Designing a minibinder against a Knr4/Smi1-like protein

The target is a Knr4/Smi1-like domain-containing protein from Bacilli. Its binding site spans helices, strands and loops, and mixes aromatic and aliphatic side chains with glycines and charged groups.

The target sequence, which may be one domain of the protein, is: MEERVYYFKSLERPISNLELSEIEKKINVILPEDYKEFLLKVNVGIPKEQYLSFFIDDLNEEVILGTMLGISENKNFSLTDWNSEYQIELPYDSFVFGTEYGGGLFVMIVSGEDRGIYFWDHTFIFDQSSVDSNVYFLADNFTNFIENLYISEP

The starting binder, 91 residues long, is: EELDLEKVFEKLGYIRKNIYKLDPDDVEEYLDDLEERLDDYEDDVKSNKDEEDEDDKEEILRDLKQVKHLLKIAQIFVVMVRDYRERRRRR

Backbone model:
């Protein structure tokens, strides 16, 4: 994971462990240690290169990472603002941690049989209502998710 | 009434697909204006308490949520494109 952290530019100041604990309370989730390490090193991150992509096997296509959310006064980069808006639509012990170029969201389920990293095609309009068709498994944990990102060009 | 949400949705898609060809300052100005107009429209919809058709009101609010979601995504990409262009100039 350390080399993949280098893929990101930090947009905000570093955060403290106290601030991390306050995030856990606000979004009501115990964050995995590998994800906390990323947050402490990066906080709010954008790709240094123009595109940072993830190939989704179940879609047979790539998606493009927008931003890794963190602590920010800008609501567009804020973990707590995105989760206050969208977390009610998600399973227990899950949260949004990143945004996708096309309007989708990256979600982490932190416990249980479905633990893992998921892509949620949240921008899907009403005419398809199947929850299973809107959510795609990406990786077993945050480290694996980060390690499968690759630099792409437009 | 004042906003055609379907046309706004299409415009945001165009911006996203063409962001590297557009002036990010012009795009940011458009997005900021749009955000204000969407907030005003949402307030108008919510304040109409005499609406007999709650299903229509709920549909508009759901569409507004989706359009605002895409607005936030576009605002993120303005930041990313501006940063990318600044870095390339320094090279």
């Amino acid at each position: 994971m350390e080399e993949r952290v280098y893929y990101f530019k930090s947009l905000e100041r570093p955060i403290s462990n106290l601030e991390l604990s306050e995030i856990e309370k606000k979004i009501n989730v115990i964050l995995p240690e590998d994800y906390k390490e990323f947050l402490l090193k990066v906080n709010v991150g954008i790709p240094k290169e123009q595109y940072l992509s993830f190939f989704i096997d179940d879609l047979n296509e790539e998606v493009i990472l927008g931003t890794m959310l963190g602590i920010s006064e800008n609501k567009n980069f804020s973990l707590t603002d995105w989760n206050s808006e969208y977390q009610i639509e998600l399973p227990y012990d899950s949260f949004v941690f990143g945004t996708e170029y096309g309007g989708g969201l990256f979600v982490m389920i932190v416990s249980g049989e479905d633990r893992g990293i998921y892509f949620w095609d949240h921008t899907f309009i009403f005419d398809q209502s199947s929850v299973d068709s809107n959510v795609y498994f990406l990786a077993d944990n945050f480290t694996n998710f980060i390690e499968n990102l690759y630099i792409s060009e437009p | 009434e004042e906003l055609d949400l379907e046309k706004v949705f299409e415009k945001l898609g165009y911006i996203r697909k063409n962001i590297y060809k557009l002036d990010p300052d012009d795009v940011e100005e458009y997005l900021d204006d749009l955000e204000e107009r969407l907030d005003d429209y949402e307030d108008d919809v919510k304040s109409n308490k005499d609406e007999e058709d709650e299903d229509d009101k709920e549909e508009i609010l759901r569409d507004l949520k989706q359009v605002k979601h895409l607005l936030k995504i576009a605002q993120i990409f303005v930041v990313m494109v501006r940063d990318y262009r600044e870095r390339r100039r320094r090279r």

All structures and outcomes here come from computation, not from experiment. Each round edits the incumbent, the best design so far, and is compared with it. Edited positions always belong to the binder, whose third helix supplies most of the starting interface.

We begin with K to R at position 17, F to I at position 77, V to I at position 79 and M to K at position 80. K17 grazes the target's Y101, and the binder's F77 rests against it. V79 touches the target's F77, and M80 lies on the target's I46, P47 and G66. After these edits, how well does this binder bind? Probably far less well, and no reliable pose emerges. Placing a charged lysine on a nonpolar patch is a plausible cause, but the four edits cannot be separated.

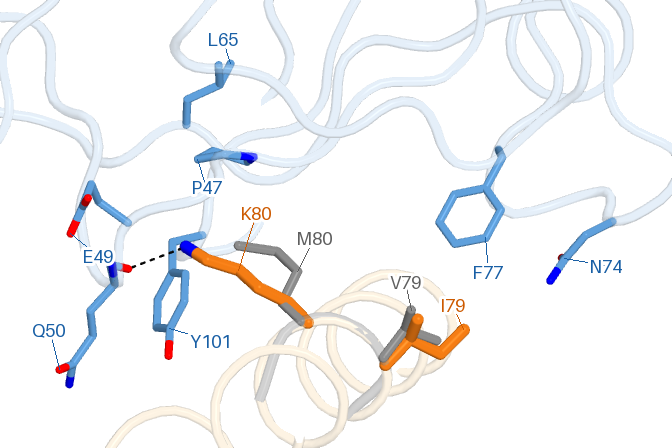
M to K at position 80 and V to I at position 79 near the target's P47, F77 and Y101, with old side chains gray, new ones orange and target residues blue. Throughout, dashed lines are the polar contacts of just the one model drawn; a bond that most other predictions lack is treated as absent in the text.

Take L to I at position 70, where the leucine only brushes the target's G102 and G103. Would this strengthen the grip? No, the predicted grip weakens. Isoleucine brushes the same glycines, although the binder's R16 gains a hydrogen bond to the G102 backbone. The contacts do not explain the loss.

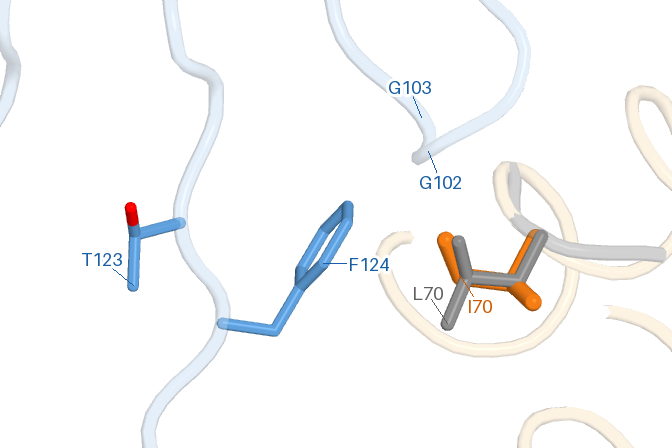
L to I at position 70, beside the target's G102 and G103.

Next comes E to A at position 59, a third-helix glutamate with no lasting target contact. Does this sacrifice binding strength? No, predicted strength is preserved. Alanine makes no contact either, so the charge here seems to matter little.

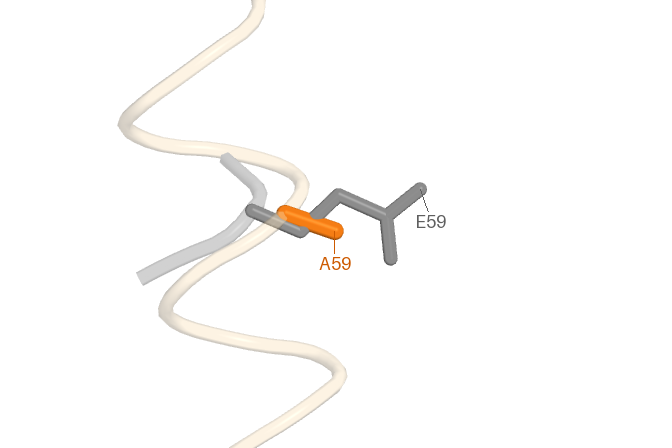
E to A at position 59, with no target residue close enough to draw.

The binder's Q75 forms a hydrogen bond with the target's N76. What is the verdict on Q to R at position 75? Neutral, by prediction. Arginine leans on N76 without the hydrogen bond. Elsewhere, the binder's E35 loses its salt bridge to the target's K75, and the binder's K65 stops packing on E85 and Y86. These contacts appear to have some slack.

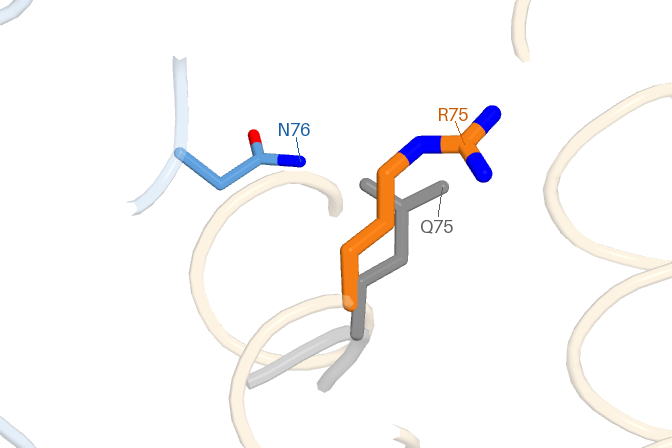
Q to R at position 75, beside the target's N76.

Consider R to L at position 62, where the arginine holds no steady contact. After this edit, how well does the binder bind? Probably about as well as before. Leucine finds no partner either, and a hydrophobic side chain presumably adds little without a surface to cover.

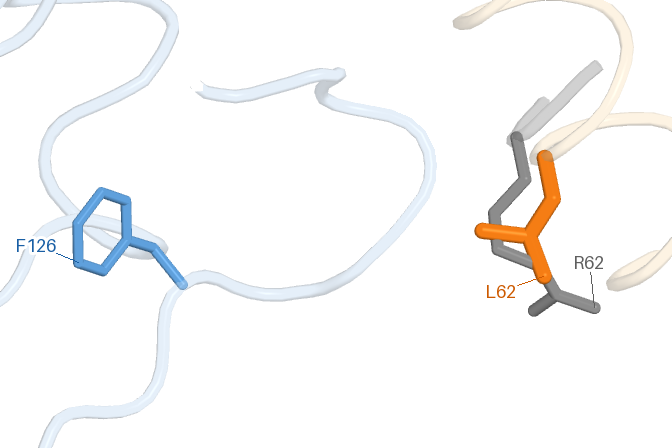
R to L at position 62, near the target's F126.

This round combines F to L at position 9, R to E at position 62, K to T at position 65 and Q to V at position 66. F9 and R62 have no steady partners. K65 lies against the target's E85 and Y86 and forms a salt bridge with E89, while Q66 hydrogen-bonds to the backbone of its H122. Would these edits tighten the grip? No, the predicted grip is far weaker, with no trustworthy pose. Threonine cannot keep the salt bridge, valine cannot keep the hydrogen bond, and both are poor helix formers. Any of this may contribute.

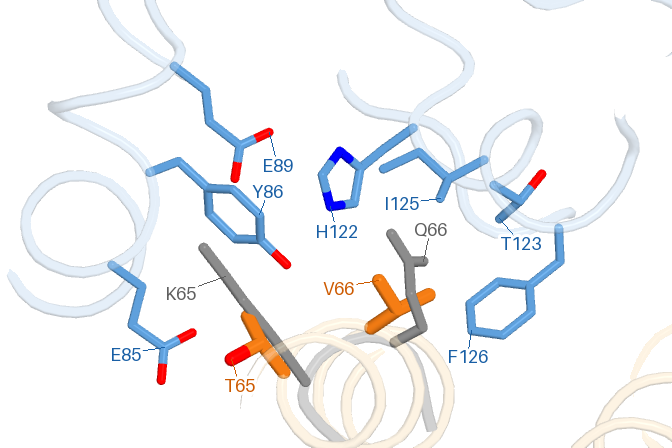
Q to V at position 66 and K to T at position 65, near the target's E85, Y86, E89 and H122.

Now take Y to K at position 20, D to Q at position 63, K to E at position 65 and L to E at position 70. Y20, in the first helix, rests on the target's Q50 and Y51, and D63 on its F126. K65 pairs with E89, and L70 skims G102 and G103. Do these edits sacrifice binding strength? Yes, a great deal is predicted to go, and the binder cannot be placed with confidence. Glutamate at 65 would face the target's own glutamates, so repulsion is one suspect, alongside the lost ring at 20 and the new charge at 70.

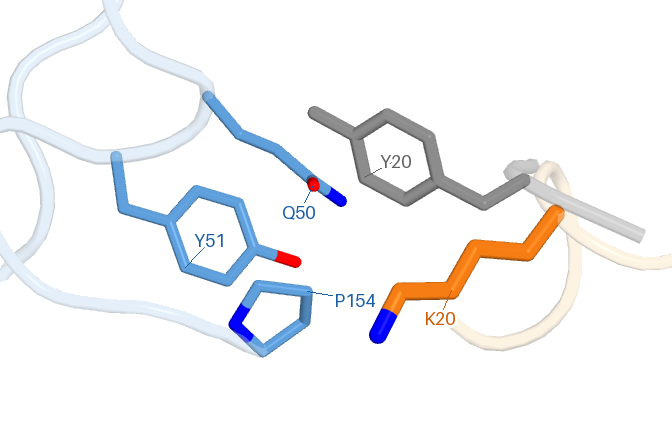
Y to K at position 20, with the variant laid onto the earlier design's pose, near the target's Q50 and Y51.

In the first helix, F9 has no regular contact with the target. What is the verdict on F to P at position 9? The prediction is neutral, and proline makes no contact either. Proline usually disturbs a helix, so this stretch may contribute little to the interface.

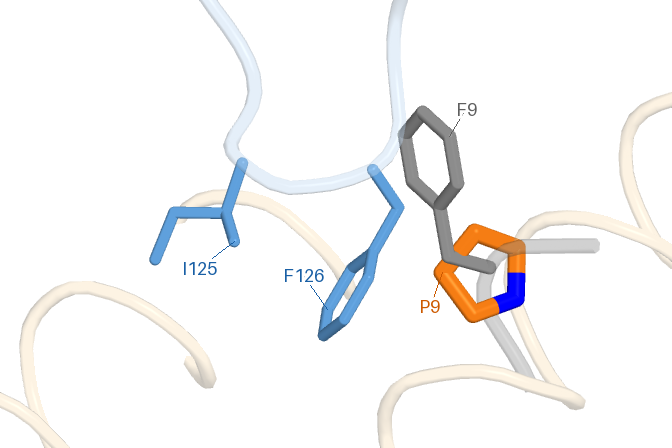
F to P at position 9, near the target's I125 and F126.

The binder's H69 nestles among the target's W82, Y86, G103 and L105, with hydrogen bonds to Y86 and the G103 backbone. After H to I at position 69, how well does the binder bind? Probably less well, and its pose becomes uncertain. Isoleucine has neither a flat ring nor polar atoms in its side chain, and the pocket likely wants at least one of these.

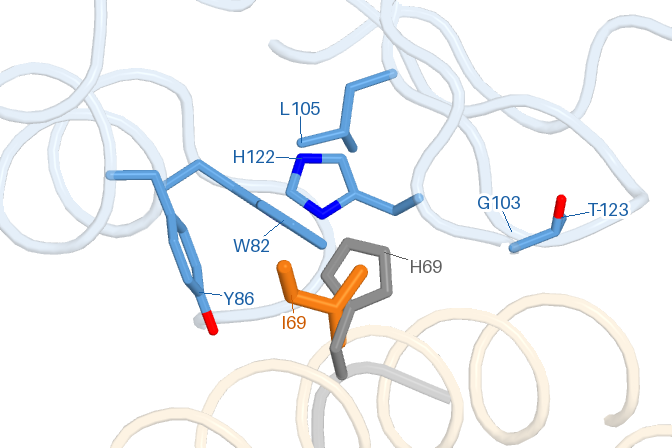
H to I at position 69, among the target's W82, Y86, G103 and L105.

Return to the leucine that skims the target's G102 and G103. Would L to M at position 70 strengthen the grip? Yes, predicted binding strengthens, and this design becomes the incumbent. Methionine settles against G103. Glycine leaves its backbone exposed, and a long, flexible, unbranched side chain may reach that surface better than leucine or isoleucine does.

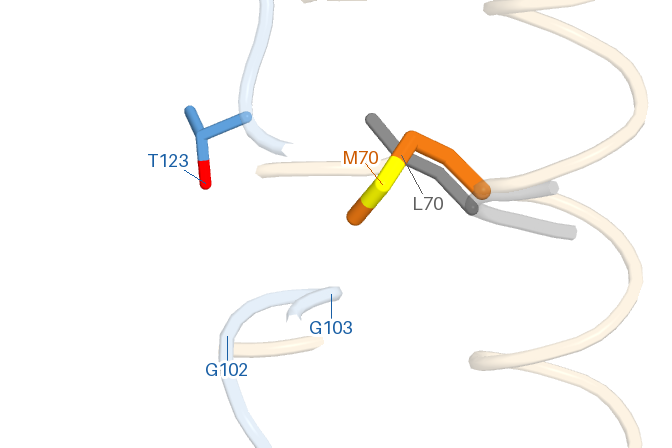
L to M at position 70, beside the target's G102 and G103.

One helical turn along, the incumbent's I73 sits on the target's T99 and G103. Does I to L at position 73 sacrifice binding strength? Yes, the predicted loss is large. Leucine keeps those partners and adds W82, while the binder's I76 loses touch with T99. The contacts hardly account for so large a drop. Perhaps moving the branch point spoils a close fit.

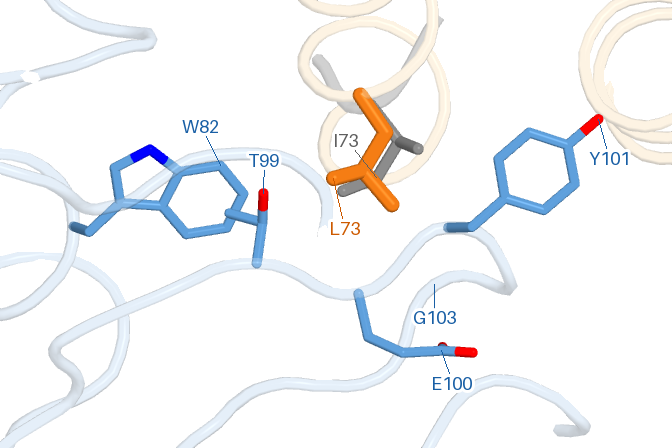
I to L at position 73, near the target's W82, T99 and G103.

The binder's M80 covers the target's I46, P47 and G66. What is the verdict on M to I at position 80? Strongly beneficial, by prediction, and the edit joins M70 in a new incumbent. Isoleucine covers the same residues. Elsewhere, the binder's Y20 gains a hydrogen bond to the Q50 backbone, its R87 is no longer close to the like charge of the target's K9, and its K65 leaves Y86. A compact, stiffer hydrophobic side chain may seat the helix better on this patch.

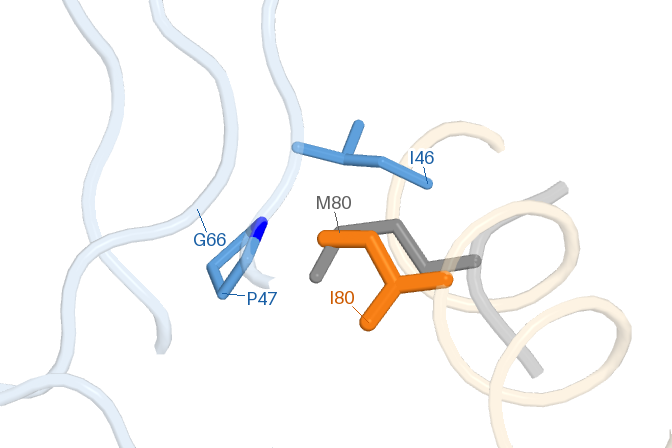
M to I at position 80, against the target's I46, P47 and G66.

H69 still packs among the target's W82, Y86, G103 and L105, hydrogen-bonded to Y86 and G103. After H to F at position 69, how well does the binder bind? Probably less well. Phenylalanine keeps the packing and reaches H122, but the hydrogen bonds vanish, as does the salt bridge from the binder's E35 to the target's K75. Since isoleucine also falls short, histidine's polar nitrogens are the likely advantage.

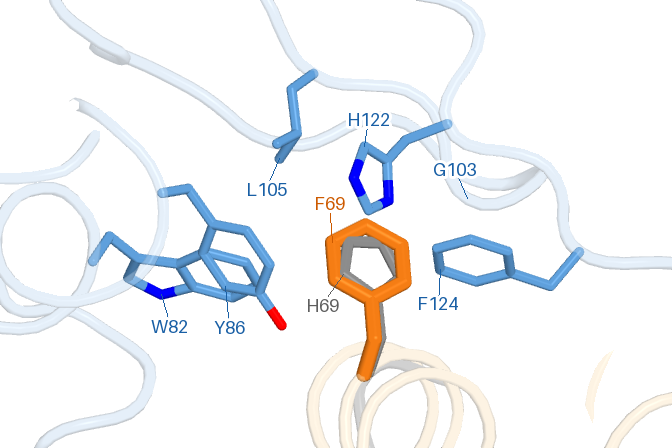
H to F at position 69, among the target's W82, Y86, G103 and H122.

This round brings F to M at position 9, Y to W at position 20, K to R at position 65 and K to R at position 72. In the incumbent, F9 now touches the target's F126, and Y20 packs on Q50 and bonds to its backbone. K65 pairs with the target's E89, and K72 lies along its N76 and W82. Would these edits strengthen the grip? Yes, the predicted grip is stronger, and all four pass into the incumbent.

M9 has no steady contact, and W20 spans the target's Q50 and Y51 without the hydrogen bond. R65 forms salt bridges with E85 and E89, bonds to the E85 backbone and rests on Y86. R72 keeps the old packing and adds a salt bridge to D81 and hydrogen bonds to N76 and the K75 backbone. The binder's H69 reaches H122, while its L5 and Q66 lose F126 and F124, respectively. Arginine's broad charged tip can engage several oxygens at once, which may suit this acidic surface, but no single edit can take the credit.

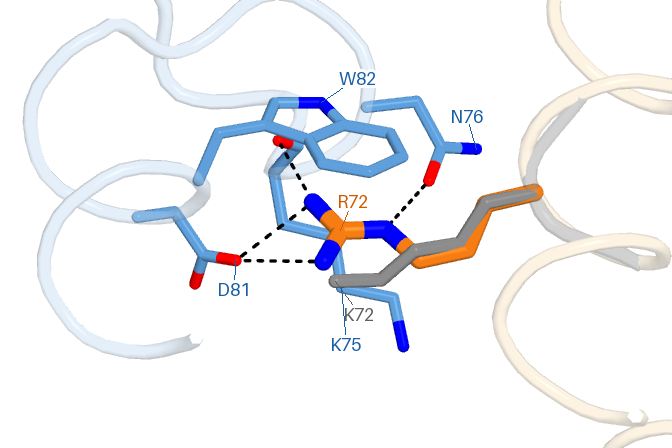
K to R at position 72, among the target's K75, N76, D81 and W82.

The binder's D63 now has no steady partner. Does D to N at position 63 sacrifice binding strength? No, predicted strength holds about level. Asparagine touches the target's F126, as do the binder's L5 and M9, and its Q66 regains F124. Contacts along this edge seem to count for little, and the incumbent stays.

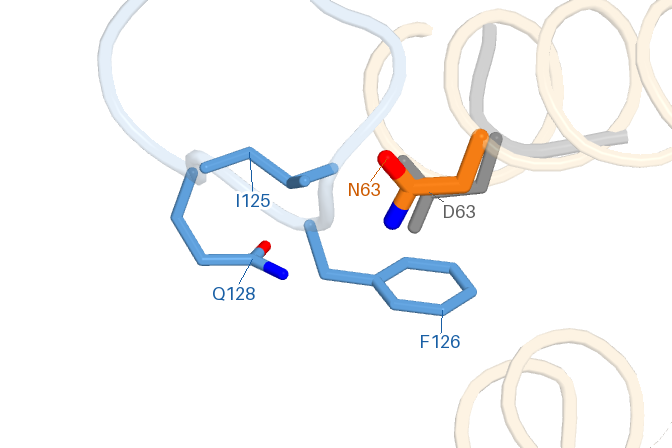
D to N at position 63, near the target's I125, F126 and Q128.

The binder's F77 lies against the target's G66 and Y101. What is the verdict on F to L at position 77? Neutral, as computed. Leucine keeps Y101 but loses G66, and the binder's I80 loses P47. The binder's W20 gains a hydrogen bond to Y101, while its R16 loses one and packs on G102. These shifts may cancel, and the ring appears dispensable.

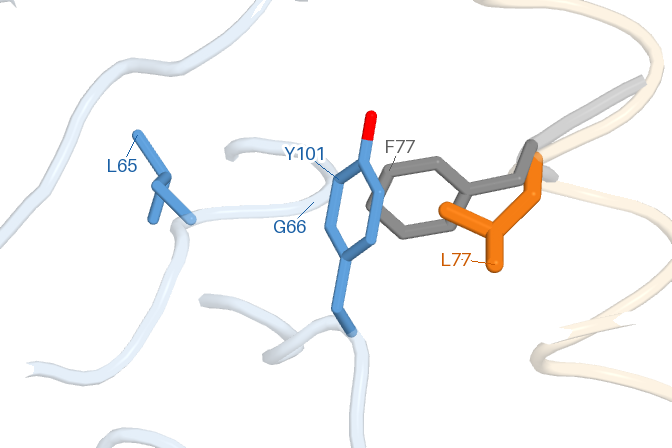
F to L at position 77, near the target's G66 and Y101.

The first helix carries G13, which makes no steady contact. After G to F at position 13, how well does the binder bind? Probably about as well as before. The binder's R16 gains packing and a hydrogen bond with the target's G102, but the new ring finds no partner, which may explain why its bulk adds nothing.

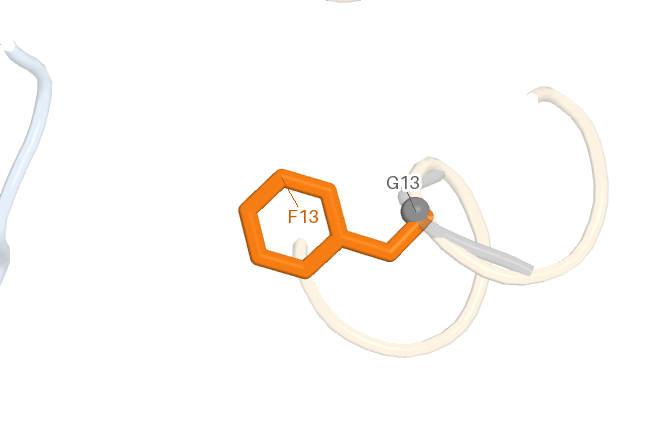
G to F at position 13, with no target residue near enough to show.

The best design overall therefore carries M9, W20, R65, M70, R72 and I80. It is predicted to bind far better than the start, with a confidently modelled interface.

Its sequence is: EELDLEKVMEKLGYIRKNIWKLDPDDVEEYLDDLEERLDDYEDDVKSNKDEEDEDDKEEILRDLRQVKHMLRIAQIFVVIVRDYRERRRRR

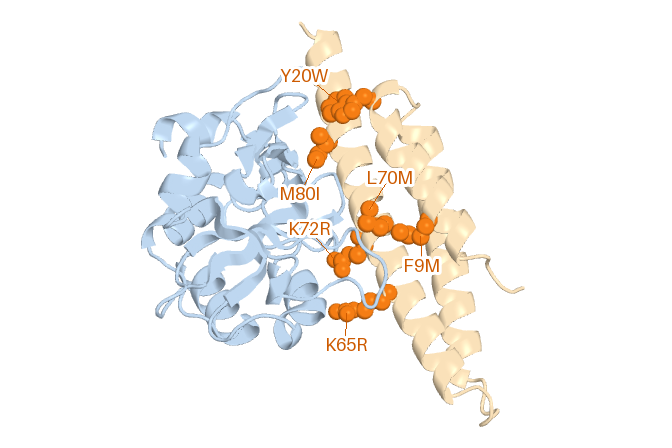
The whole final complex, with the target pale blue, the binder pale orange and side chains that differ from the start as orange spheres.

What does this target want from a binder? The predictions favor a helix with closely fitted nonpolar side chains: methionine at 70 against the target's G103, isoleucine at 73 on T99 and G103, and isoleucine at 80 on I46, P47 and G66. Position 77, beside the target's Y101, accepts phenylalanine or leucine. At 69 they favor histidine, which both packs and hydrogen-bonds in the pocket by the target's W82 and Y86. Arginines at 65 and 72, facing the target's D81, E85 and E89, and tryptophan at 20, over its Q50 and Y51, are favored as part of a group.

The predictions argue against isoleucine or phenylalanine at 69, isoleucine at 70 and leucine at 73. Less certainly, since these edits come only in combinations, they discourage charge at 70 or 80 and loss of the positive charge at 65. The single edits at 9, 13, 59, 62, 63 and 75 make little predicted difference, so the fit along the center of the third helix deserves attention first.